# Side-chain replacements in a nanobody against human galectin-12

Target, human galectin-12 (LGALS12): MSQPSGGRAPGTRIYSWSCPTVMSPGEKLDPIPDSFILQPPVFHPVVPYVTTIFGGLHAGKMVMLQGVVPLDAHRFQVDFQCGCSLCPRPDIAFHFNPRFHTTKPHVICNTLHGGRWQREARWPHLALRRGSSFLILFLFGNEEVKVSVNGQHFLHFRYRLPLSHVDTLGIFGDILVEAVGFLNINPFVEGSREYPAGHPFLLMSPRLEVPCSHALPQGLSPGQVIIVRGLVLQEPKHFTVSLRDQAAHAPVTLRASFADRTLAWISRWGQKKLISAPFLFYPQRFFEVLLLFQEGGLKLALNGQGLGATSMNQQALEQLRELRISGSVQLYCVHS

Starting binder, a nanobody (VHH): QVQLQESGGGLVQPGGSLRLSCAASGFTFDDYTMYWVRQAPEKGLEWVSDIYESGGWTYYKDSVKGRFTVSRDNAKNTLYLQMNSLKPEDAAQYYCARDSYWYYPGKNWFDVRGQGTQVTVSS

Co-folded model of the target and the binder:
Amino acid sequence: MSQPSGGRAPGTRIYSWSCPTVMSPGEKLDPIPDSFILQPPVFHPVVPYVTTIFGGLHAGKMVMLQGVVPLDAHRFQVDFQCGCSLCPRPDIAFHFNPRFHTTKPHVICNTLHGGRWQREARWPHLALRRGSSFLILFLFGNEEVKVSVNGQHFLHFRYRLPLSHVDTLGIFGDILVEAVGFLNINPFVEGSREYPAGHPFLLMSPRLEVPCSHALPQGLSPGQVIIVRGLVLQEPKHFTVSLRDQAAHAPVTLRASFADRTLAWISRWGQKKLISAPFLFYPQRFFEVLLLFQEGGLKLALNGQGLGATSMNQQALEQLRELRISGSVQLYCVHS
Amino acid sequence: QVQLQESGGGLVQPGGSLRLSCAASGFTFDDYTMYWVRQAPEKGLEWVSDIYESGGWTYYKDSVKGRFTVSRDNAKNTLYLQMNSLKPEDAAQYYCARDSYWYYPGKNWFDVRGQGTQVTVSS
């Protein structure tokens, strides 16, 4: 038992940790089903940082950590915890501990159960140094978490405690955090999880301008996924995600209209096809729109749920050159 | 009760050698990364070396690399530091310490240390 000191001397205070609720106090939003609540990203939290993971962890969840290693860093840790107690310490299903005090940065992983650390797991050759920016992605699978650093697979860790017991994220130590993201894997990939190519999970603090244009220099082909993550503004009217050719015609536009709470595909000539699904866009709520390109058309997912499809011939897909997002949103991520 | 007890310190001439030992009890020694740290008069604690639970991974402060060797005997719950080519700068109280695995503001990266053993290098 490493924590006889859990009864810290009087006058010692563990500063500023909070265990936030699943829902922010004071938000006045329409009720939505719990299974569709997407946890918004957090920007520039003060470390140490502890927060609830909405709905807890399960296979198919991802956590993204974007930040900078301080020039004088010794180590930091990211803990996936069963509860948010400070004293005694909670069980920690997955302790992820990068260390920089040597010339060869490395990671130690472990589990804390019943106050006792278990067998440590070690990974050498962390390609992350003091002063470096990083993007770390935690991908939770059925039997293990996989961790990538800056787009490259780095380690895996088999669960020693049930993943379903994890409801809390803690970040401690020598780290400057720019963003924390809570993401779902692509709902159209059945049976297995994969890292998406490139850096599709980079969150941009609200620096993306709207209207936002994103080039598609080679058009789109089957298997490609467009990802749009943002926040609906306080008094929204509508927003669109448009795919445009070089002549600025938009053969397909996804339009959310808040006055009548409709989501629709809009053709090049303005013909409207309603998407028969619950309207999941709410003022001041985070959203994720995912468009999967396949032969003969597009599939849409919102907040991890597949909502519909529309047809589009393959030649038209290959002629697209621009993704444009406009309307009553703030954007954190546009990726193709 | 978690206890660490260092021994093997003493007075040595520059260029000489000492071997420090640390006997551990009250916890599963095999499950923990162990440290050697040192403190010279009127200075803070300085990391010297660490060794991971299996003994396969060792790390050293640059100023002692090539001169000091950390090892452990998990069957005897004992940590060792072989110090060769000692310099006056190495004179300090040496402590073994157990990794906490949890960093919290105001906490060291170790949660238990011993009483220390004095190493003196006289010129």

The modelled site covered several strands of the target and their adjoining loops. It was rich in arginine, including Arg75, Arg89, Arg99 and Arg122, but also held acidic Asp79 and Glu120 and the nonpolar surfaces of Ile108, Trp117 and Phe172. The nanobody met it with all three binding loops (CDR1, CDR2 and CDR3) and with framework Trp47.

All structures and binding effects here were computed rather than measured, and they may be mistaken. Residues were numbered sequentially along each chain, not by an antibody convention. Each trial was built on and compared with the working design, meaning the best sequence up to that point.

## 1. D111N

Binder Asp111, in CDR3, had no lasting contact with the target and was replaced by its neutral counterpart, asparagine. With D111N, the complex was predicted to hold together about as well as before.

Asn111 made no lasting contact either. Elsewhere, binder Tyr101 gained a backbone hydrogen bond to target Gln77, while binder Tyr52 lost its hydrogen bond to target Arg99. The charge at position 111 probably mattered little because it lay away from the contact surface. The starting sequence remained the working design.

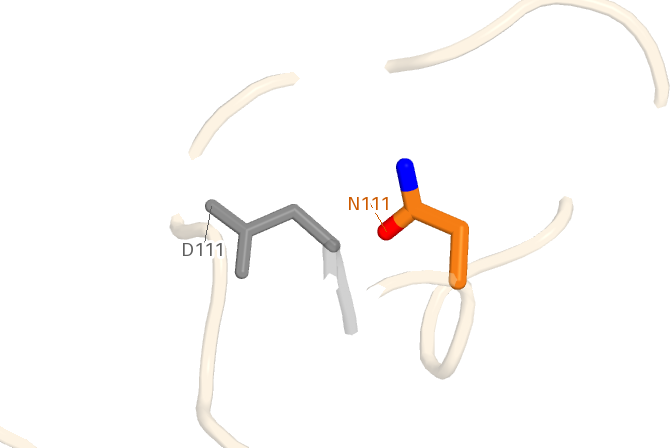
D111N, with the old binder laid onto the new pose, the old side chain gray and the new one orange; blue denotes target residues, but none is near enough to be drawn. Dashes in these pictures mark polar contacts in a single prediction; only those that persist from model to model count as bonds in the text.

## 2. E53F

Binder Glu53, in CDR2, lay against target Glu120 and hydrogen-bonded to its backbone, which brought like charges close together. In the E53F variant, the predicted bond with the target was weaker than in the working design.

The variant could not be placed reliably, so its contacts were unknown. Phenylalanine removed the negative charge, but its bulky ring could not supply the side-chain hydrogen bond, which may have been the greater loss. Glu53 stayed.

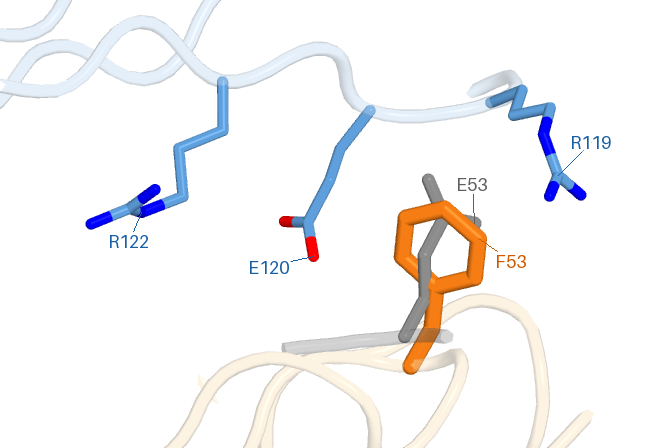
E53F, shown with target Arg119, Glu120 and Arg122.

## 3. E53A

The same Glu53, with its packing and hydrogen bond at target Glu120, was cut back to alanine. When E53A was introduced, the modelled complex was weaker.

Again no trustworthy binding geometry emerged. Since a small nonpolar residue also fared worse than glutamate, bulk alone could not explain both results, and a polar contact seemed to matter here. The replacement was dropped.

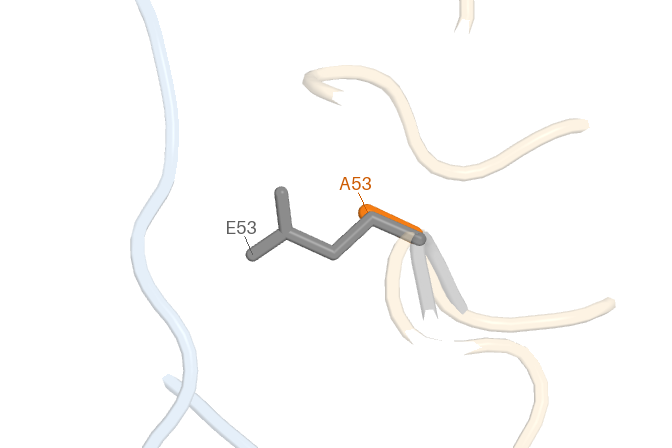
E53A, with the old binder laid onto the new pose and no target residue near enough to be drawn.

## 4. E53S

Serine next took the place of binder Glu53, putting a short hydroxyl side chain where a carboxylate had rested against target Glu120. Taken alone, the E53S variant was predicted to bind more tightly than the working design.

Ser53 hydrogen-bonded to Glu120 through both its backbone and its side chain. Nearby, target Arg122 gained a hydrogen bond with binder Tyr59 and lost that with binder Ser54, and binder Trp57 drew away from target His106 and Trp123. Serine probably relieved the charge repulsion while still offering a polar group, which phenylalanine and alanine lacked. E53S entered the working design.

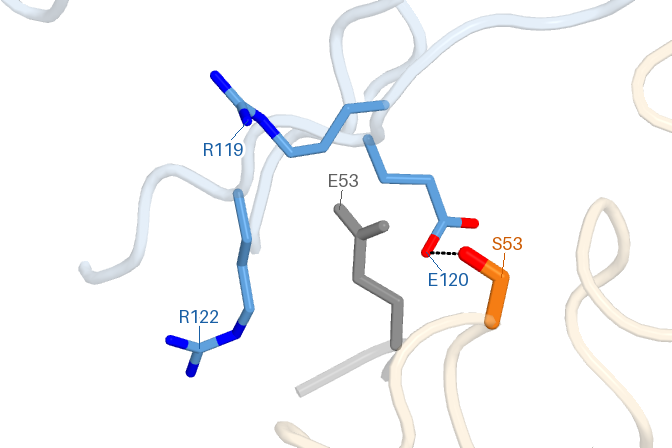
E53S, shown with target Arg119, Glu120 and Arg122.

## 5. N108S

Binder Asn108, a CDR3 residue with no persistent partner on the target, was shortened to serine. After N108S, the computed complex stayed about as stable as before.

Ser108 found no regular partner either. Other contacts shifted, including a new hydrogen bond from binder Tyr103 to target Asp174, without a net benefit. This side chain appeared to contribute little, and Asn108 was retained.

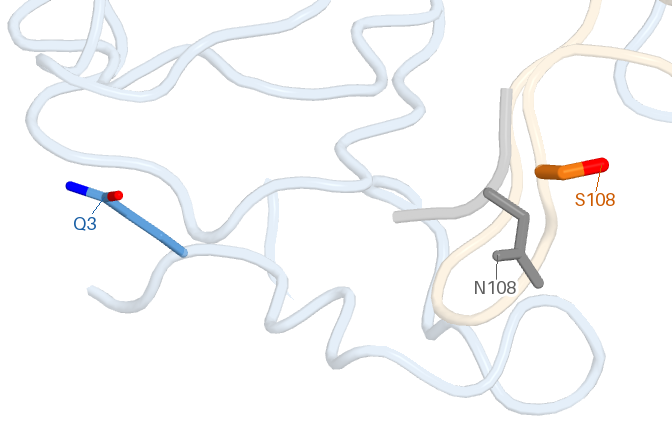
N108S, shown with target Gln3.

## 6. W57S

Binder Trp57, in CDR2, rested against target Arg122 and was replaced by serine. In the W57S variant, the bond with the target was predicted to be about as strong as in the working design.

Ser57 still touched Arg122 and also hydrogen-bonded to it, while binder Tyr59 stopped packing against that arginine. The large indole ring thus seemed dispensable, perhaps because a polar contact made up for the lost surface. The replacement was not carried forward.

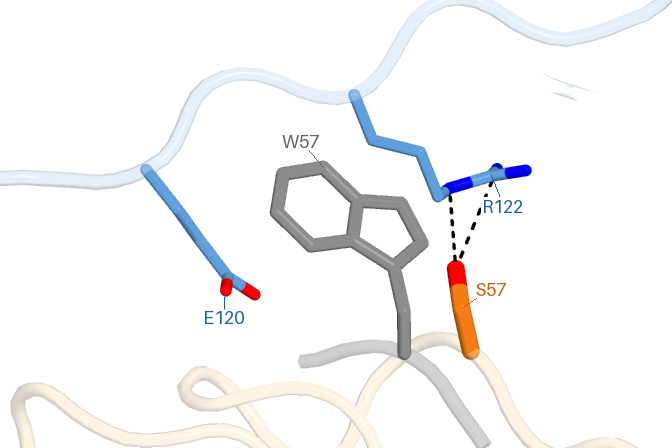
W57S, shown with target Glu120 and Arg122.

## 7. W57D

Binder Trp57, still lying against target Arg122, was changed to aspartate. When W57D was introduced, the predicted complex was tighter.

Asp57 kept the contact with Arg122 and formed a salt bridge to it. In CDR3, binder Trp109 gained a backbone hydrogen bond to target Arg75. Because neutral serine had only matched tryptophan, the gain likely came from pairing a negative charge with the arginine, more than from removing the ring. W57D joined E53S in the working design.

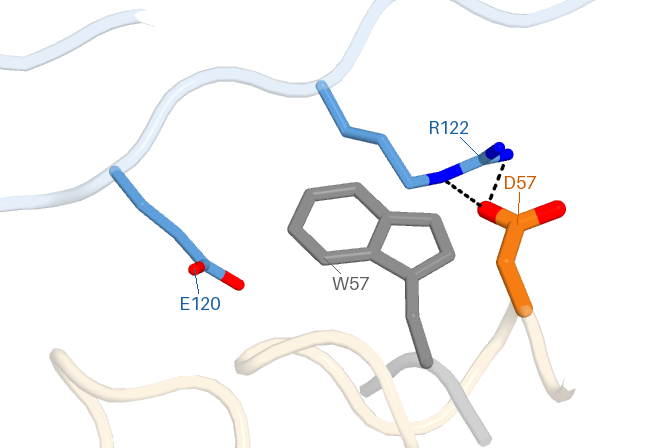
W57D, shown with target Glu120 and Arg122.

## 8. S53H

Binder Ser53, which sat against target Glu120 and hydrogen-bonded to it, was replaced by histidine. On its own, S53H was predicted to make binding far weaker than in the working design.

The variant's placement was too uncertain for contacts to be assigned. Histidine can form hydrogen bonds, so polarity alone was apparently insufficient. Its ring may not have fitted the close approach to Glu120, in keeping with the phenylalanine result. Ser53 was kept.

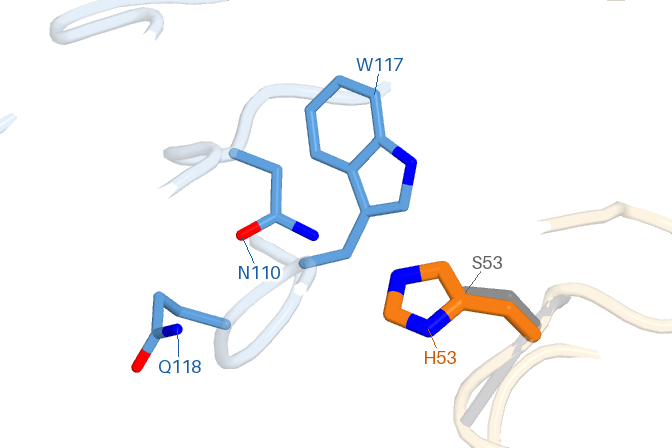
S53H, with the old binder laid onto the new pose, shown with target Asn110, Trp117 and Gln118.

## 9. Y104I

In the working design, binder Tyr104 in CDR3 leaned on target Phe172. Owing to Y104I, the modelled complex weakened slightly.

Ile104 touched target Met1 instead. Binder Trp109 lost its packing and backbone hydrogen bond with target Arg75, although the backbone of binder Asn108 picked up a hydrogen bond to that arginine. A flat aromatic ring may have suited Phe172 better than a branched aliphatic chain, and may also have helped position the loop. Tyr104 stayed.

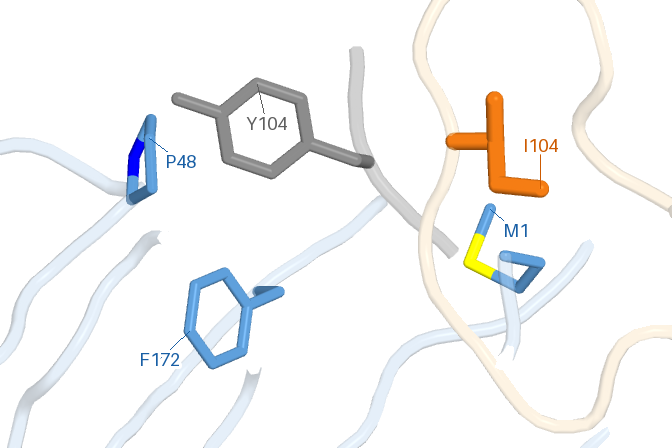
Y104I, shown with target Met1, Pro48 and Phe172.

## 10. W102M

Binder Trp102, in CDR3, lay against target Arg89, Ile92 and Trp117 and was replaced by methionine. In the W102M variant, the computed bond with the target was about as strong as in the working design.

Met102 touched the same residues and added a backbone hydrogen bond to target Arg75. A flexible nonpolar chain could apparently stand in for the indole. Further hydrogen bonds appeared in CDR1 and CDR2, and the contacts did not explain why these brought no gain. The working design kept Trp102.

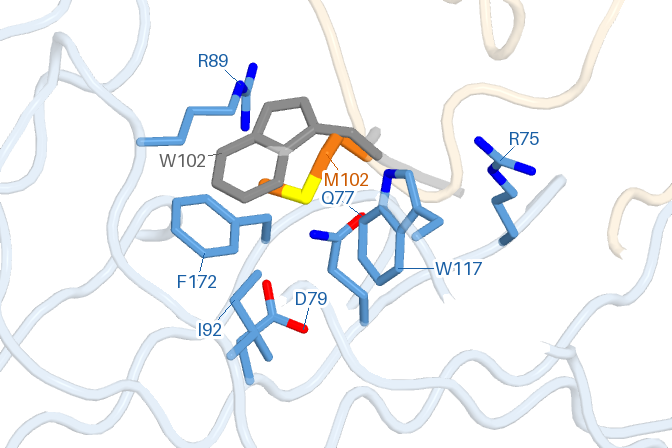
W102M, shown with target Arg75, Gln77, Asp79, Arg89, Ile92, Trp117 and Phe172.

## 11. W102E

Glutamate then replaced binder Trp102, whose ring had contacted target Arg89, Ile92 and Trp117. When W102E was introduced, the complex was predicted to be far tighter.

Glu102 formed a salt bridge with Arg89 and still packed against Arg89 and Trp117. It gave up Ile92 and came near the like charge of target Asp79, while binder Trp109 lost its backbone hydrogen bond to target Arg75 and gained contact with target His101. Since methionine had preserved the packing without improvement, the salt bridge was the likeliest source of the gain, apparently outweighing any repulsion. W102E was carried forward.

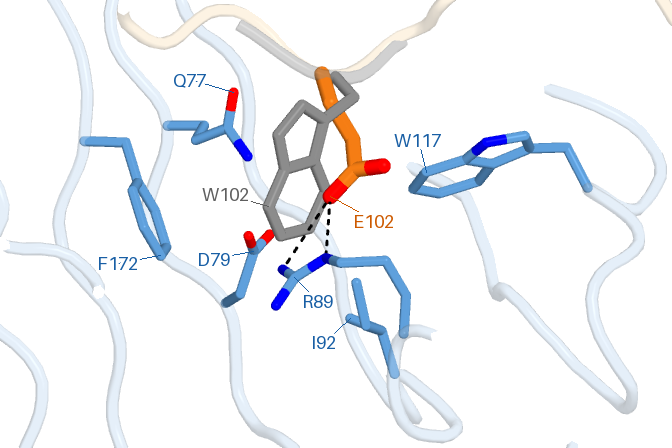
W102E, shown with target Gln77, Asp79, Arg89, Ile92, Trp117 and Phe172.

## 12. Y52E

Binder Tyr52, in CDR2, contacted target Ile108, Glu120 and Arg122 and hydrogen-bonded to the backbones of Glu120 and Arg122. Taken alone, the Y52E variant was expected to bind about as tightly as the working design.

Glu52 touched Arg122 without forming a salt bridge and sat close to negatively charged Glu120. Binder Tyr59 lost its hydrogen bond to Arg122, while binder Tyr32 gained one to the backbone of target Trp117. The contacts did not fully explain why the losses cost so little. Tyr52 was retained.

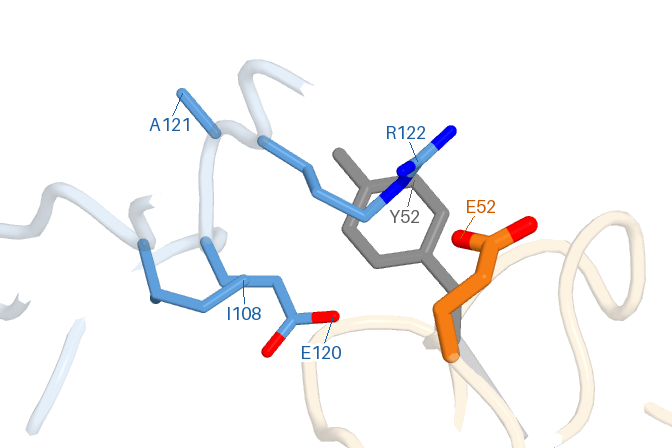
Y52E, shown with target Ile108, Glu120, Ala121 and Arg122.

## 13. D57R

Binder Asp57, the salt-bridge partner of target Arg122, was replaced by arginine. Owing to D57R, the predicted complex weakened greatly.

No dependable arrangement of the two proteins was obtained. The replacement presumably exchanged attraction to Arg122 for repulsion. That reading fitted the whole series at this position, where the negative residue ranked above the neutral ones and the positive residue fared poorly. Asp57 stayed.

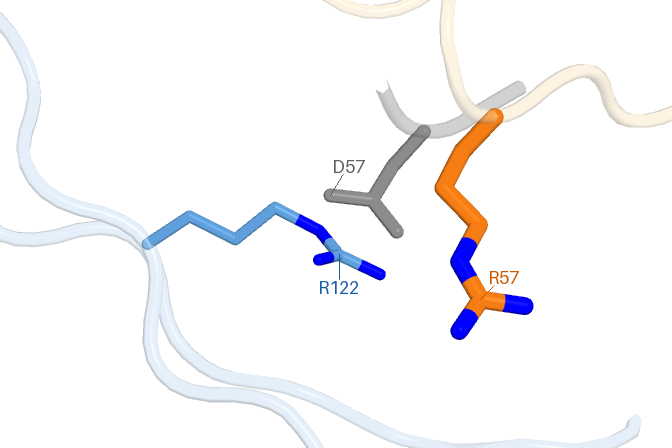
D57R, shown with target Arg122.

## 14. Y101W

Binder Tyr101, in CDR3, nestled among target Ile108, Trp117 and Glu120, hydrogen-bonding to Glu120 through its hydroxyl and to target His95 through its backbone. In the Y101W variant, the predicted bond with the target was far weaker than in the working design.

Trp101 packed against all of these residues but made neither hydrogen bond. In CDR1, binder Asp31 lost its contact with target Gln118 and its backbone pairing with Glu120, and binder Tyr32 came off Trp117. The missing hydroxyl and the larger ring probably both contributed, with the extra bulk disturbing the neighbouring loop. Tyr101 was kept.

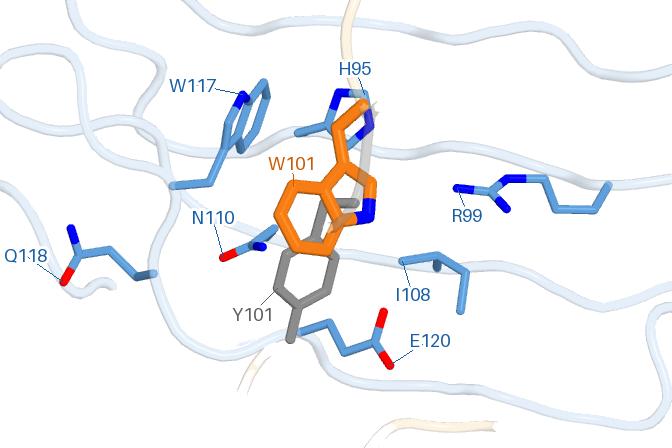
Y101W, shown with target His95, Arg99, Ile108, Asn110, Trp117, Gln118 and Glu120.

## The best design

The best design carried E53S+W57D+W102E. It was predicted to bind far better than the starting nanobody, and its interface was modelled with confidence.

Final sequence: QVQLQESGGGLVQPGGSLRLSCAASGFTFDDYTMYWVRQAPEKGLEWVSDIYSSGGDTYYKDSVKGRFTVSRDNAKNTLYLQMNSLKPEDAAQYYCARDSYEYYPGKNWFDVRGQGTQVTVSS

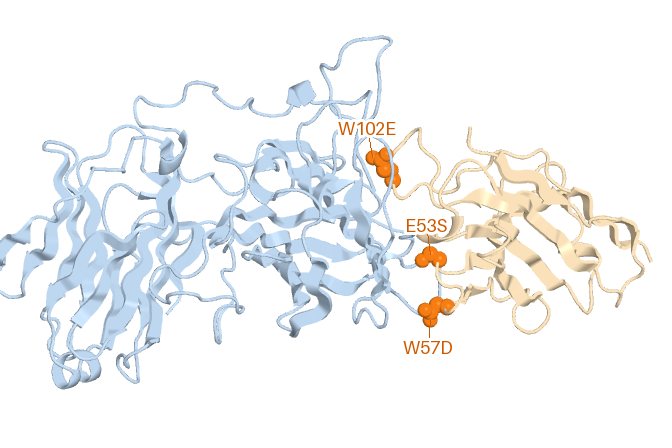
The whole final complex, with the target pale blue, the binder pale orange and the side chains that differ from the start as orange spheres.

## What galectin-12 wanted from a binder

The predictions favored acidic side chains placed where they could pair with target arginines: binder Glu102 with Arg89, which gave the largest gain, and binder Asp57 with Arg122. Binder Asp99 and Tyr35 also engaged target Arg75 and Arg99, though neither was varied. Negative charge was not favored everywhere. Beside target Glu120, glutamate brought no benefit at binder position 52, and position 53 did best with serine, a small, neutral hydrogen-bonding residue.

Among the binder's aromatic residues, the predictions strongly favored tyrosine over tryptophan at 101, where the ring met target Ile108 and Trp117 and the hydroxyl reached Glu120. They mildly favored tyrosine over isoleucine at 104, next to target Phe172. Binder positions 108 and 111 were indifferent to the replacements tried. The choices to avoid in the binder, by these predictions, were a positive charge at 57, a ring or a nonpolar side chain at 53, and a larger ring without the hydroxyl at 101.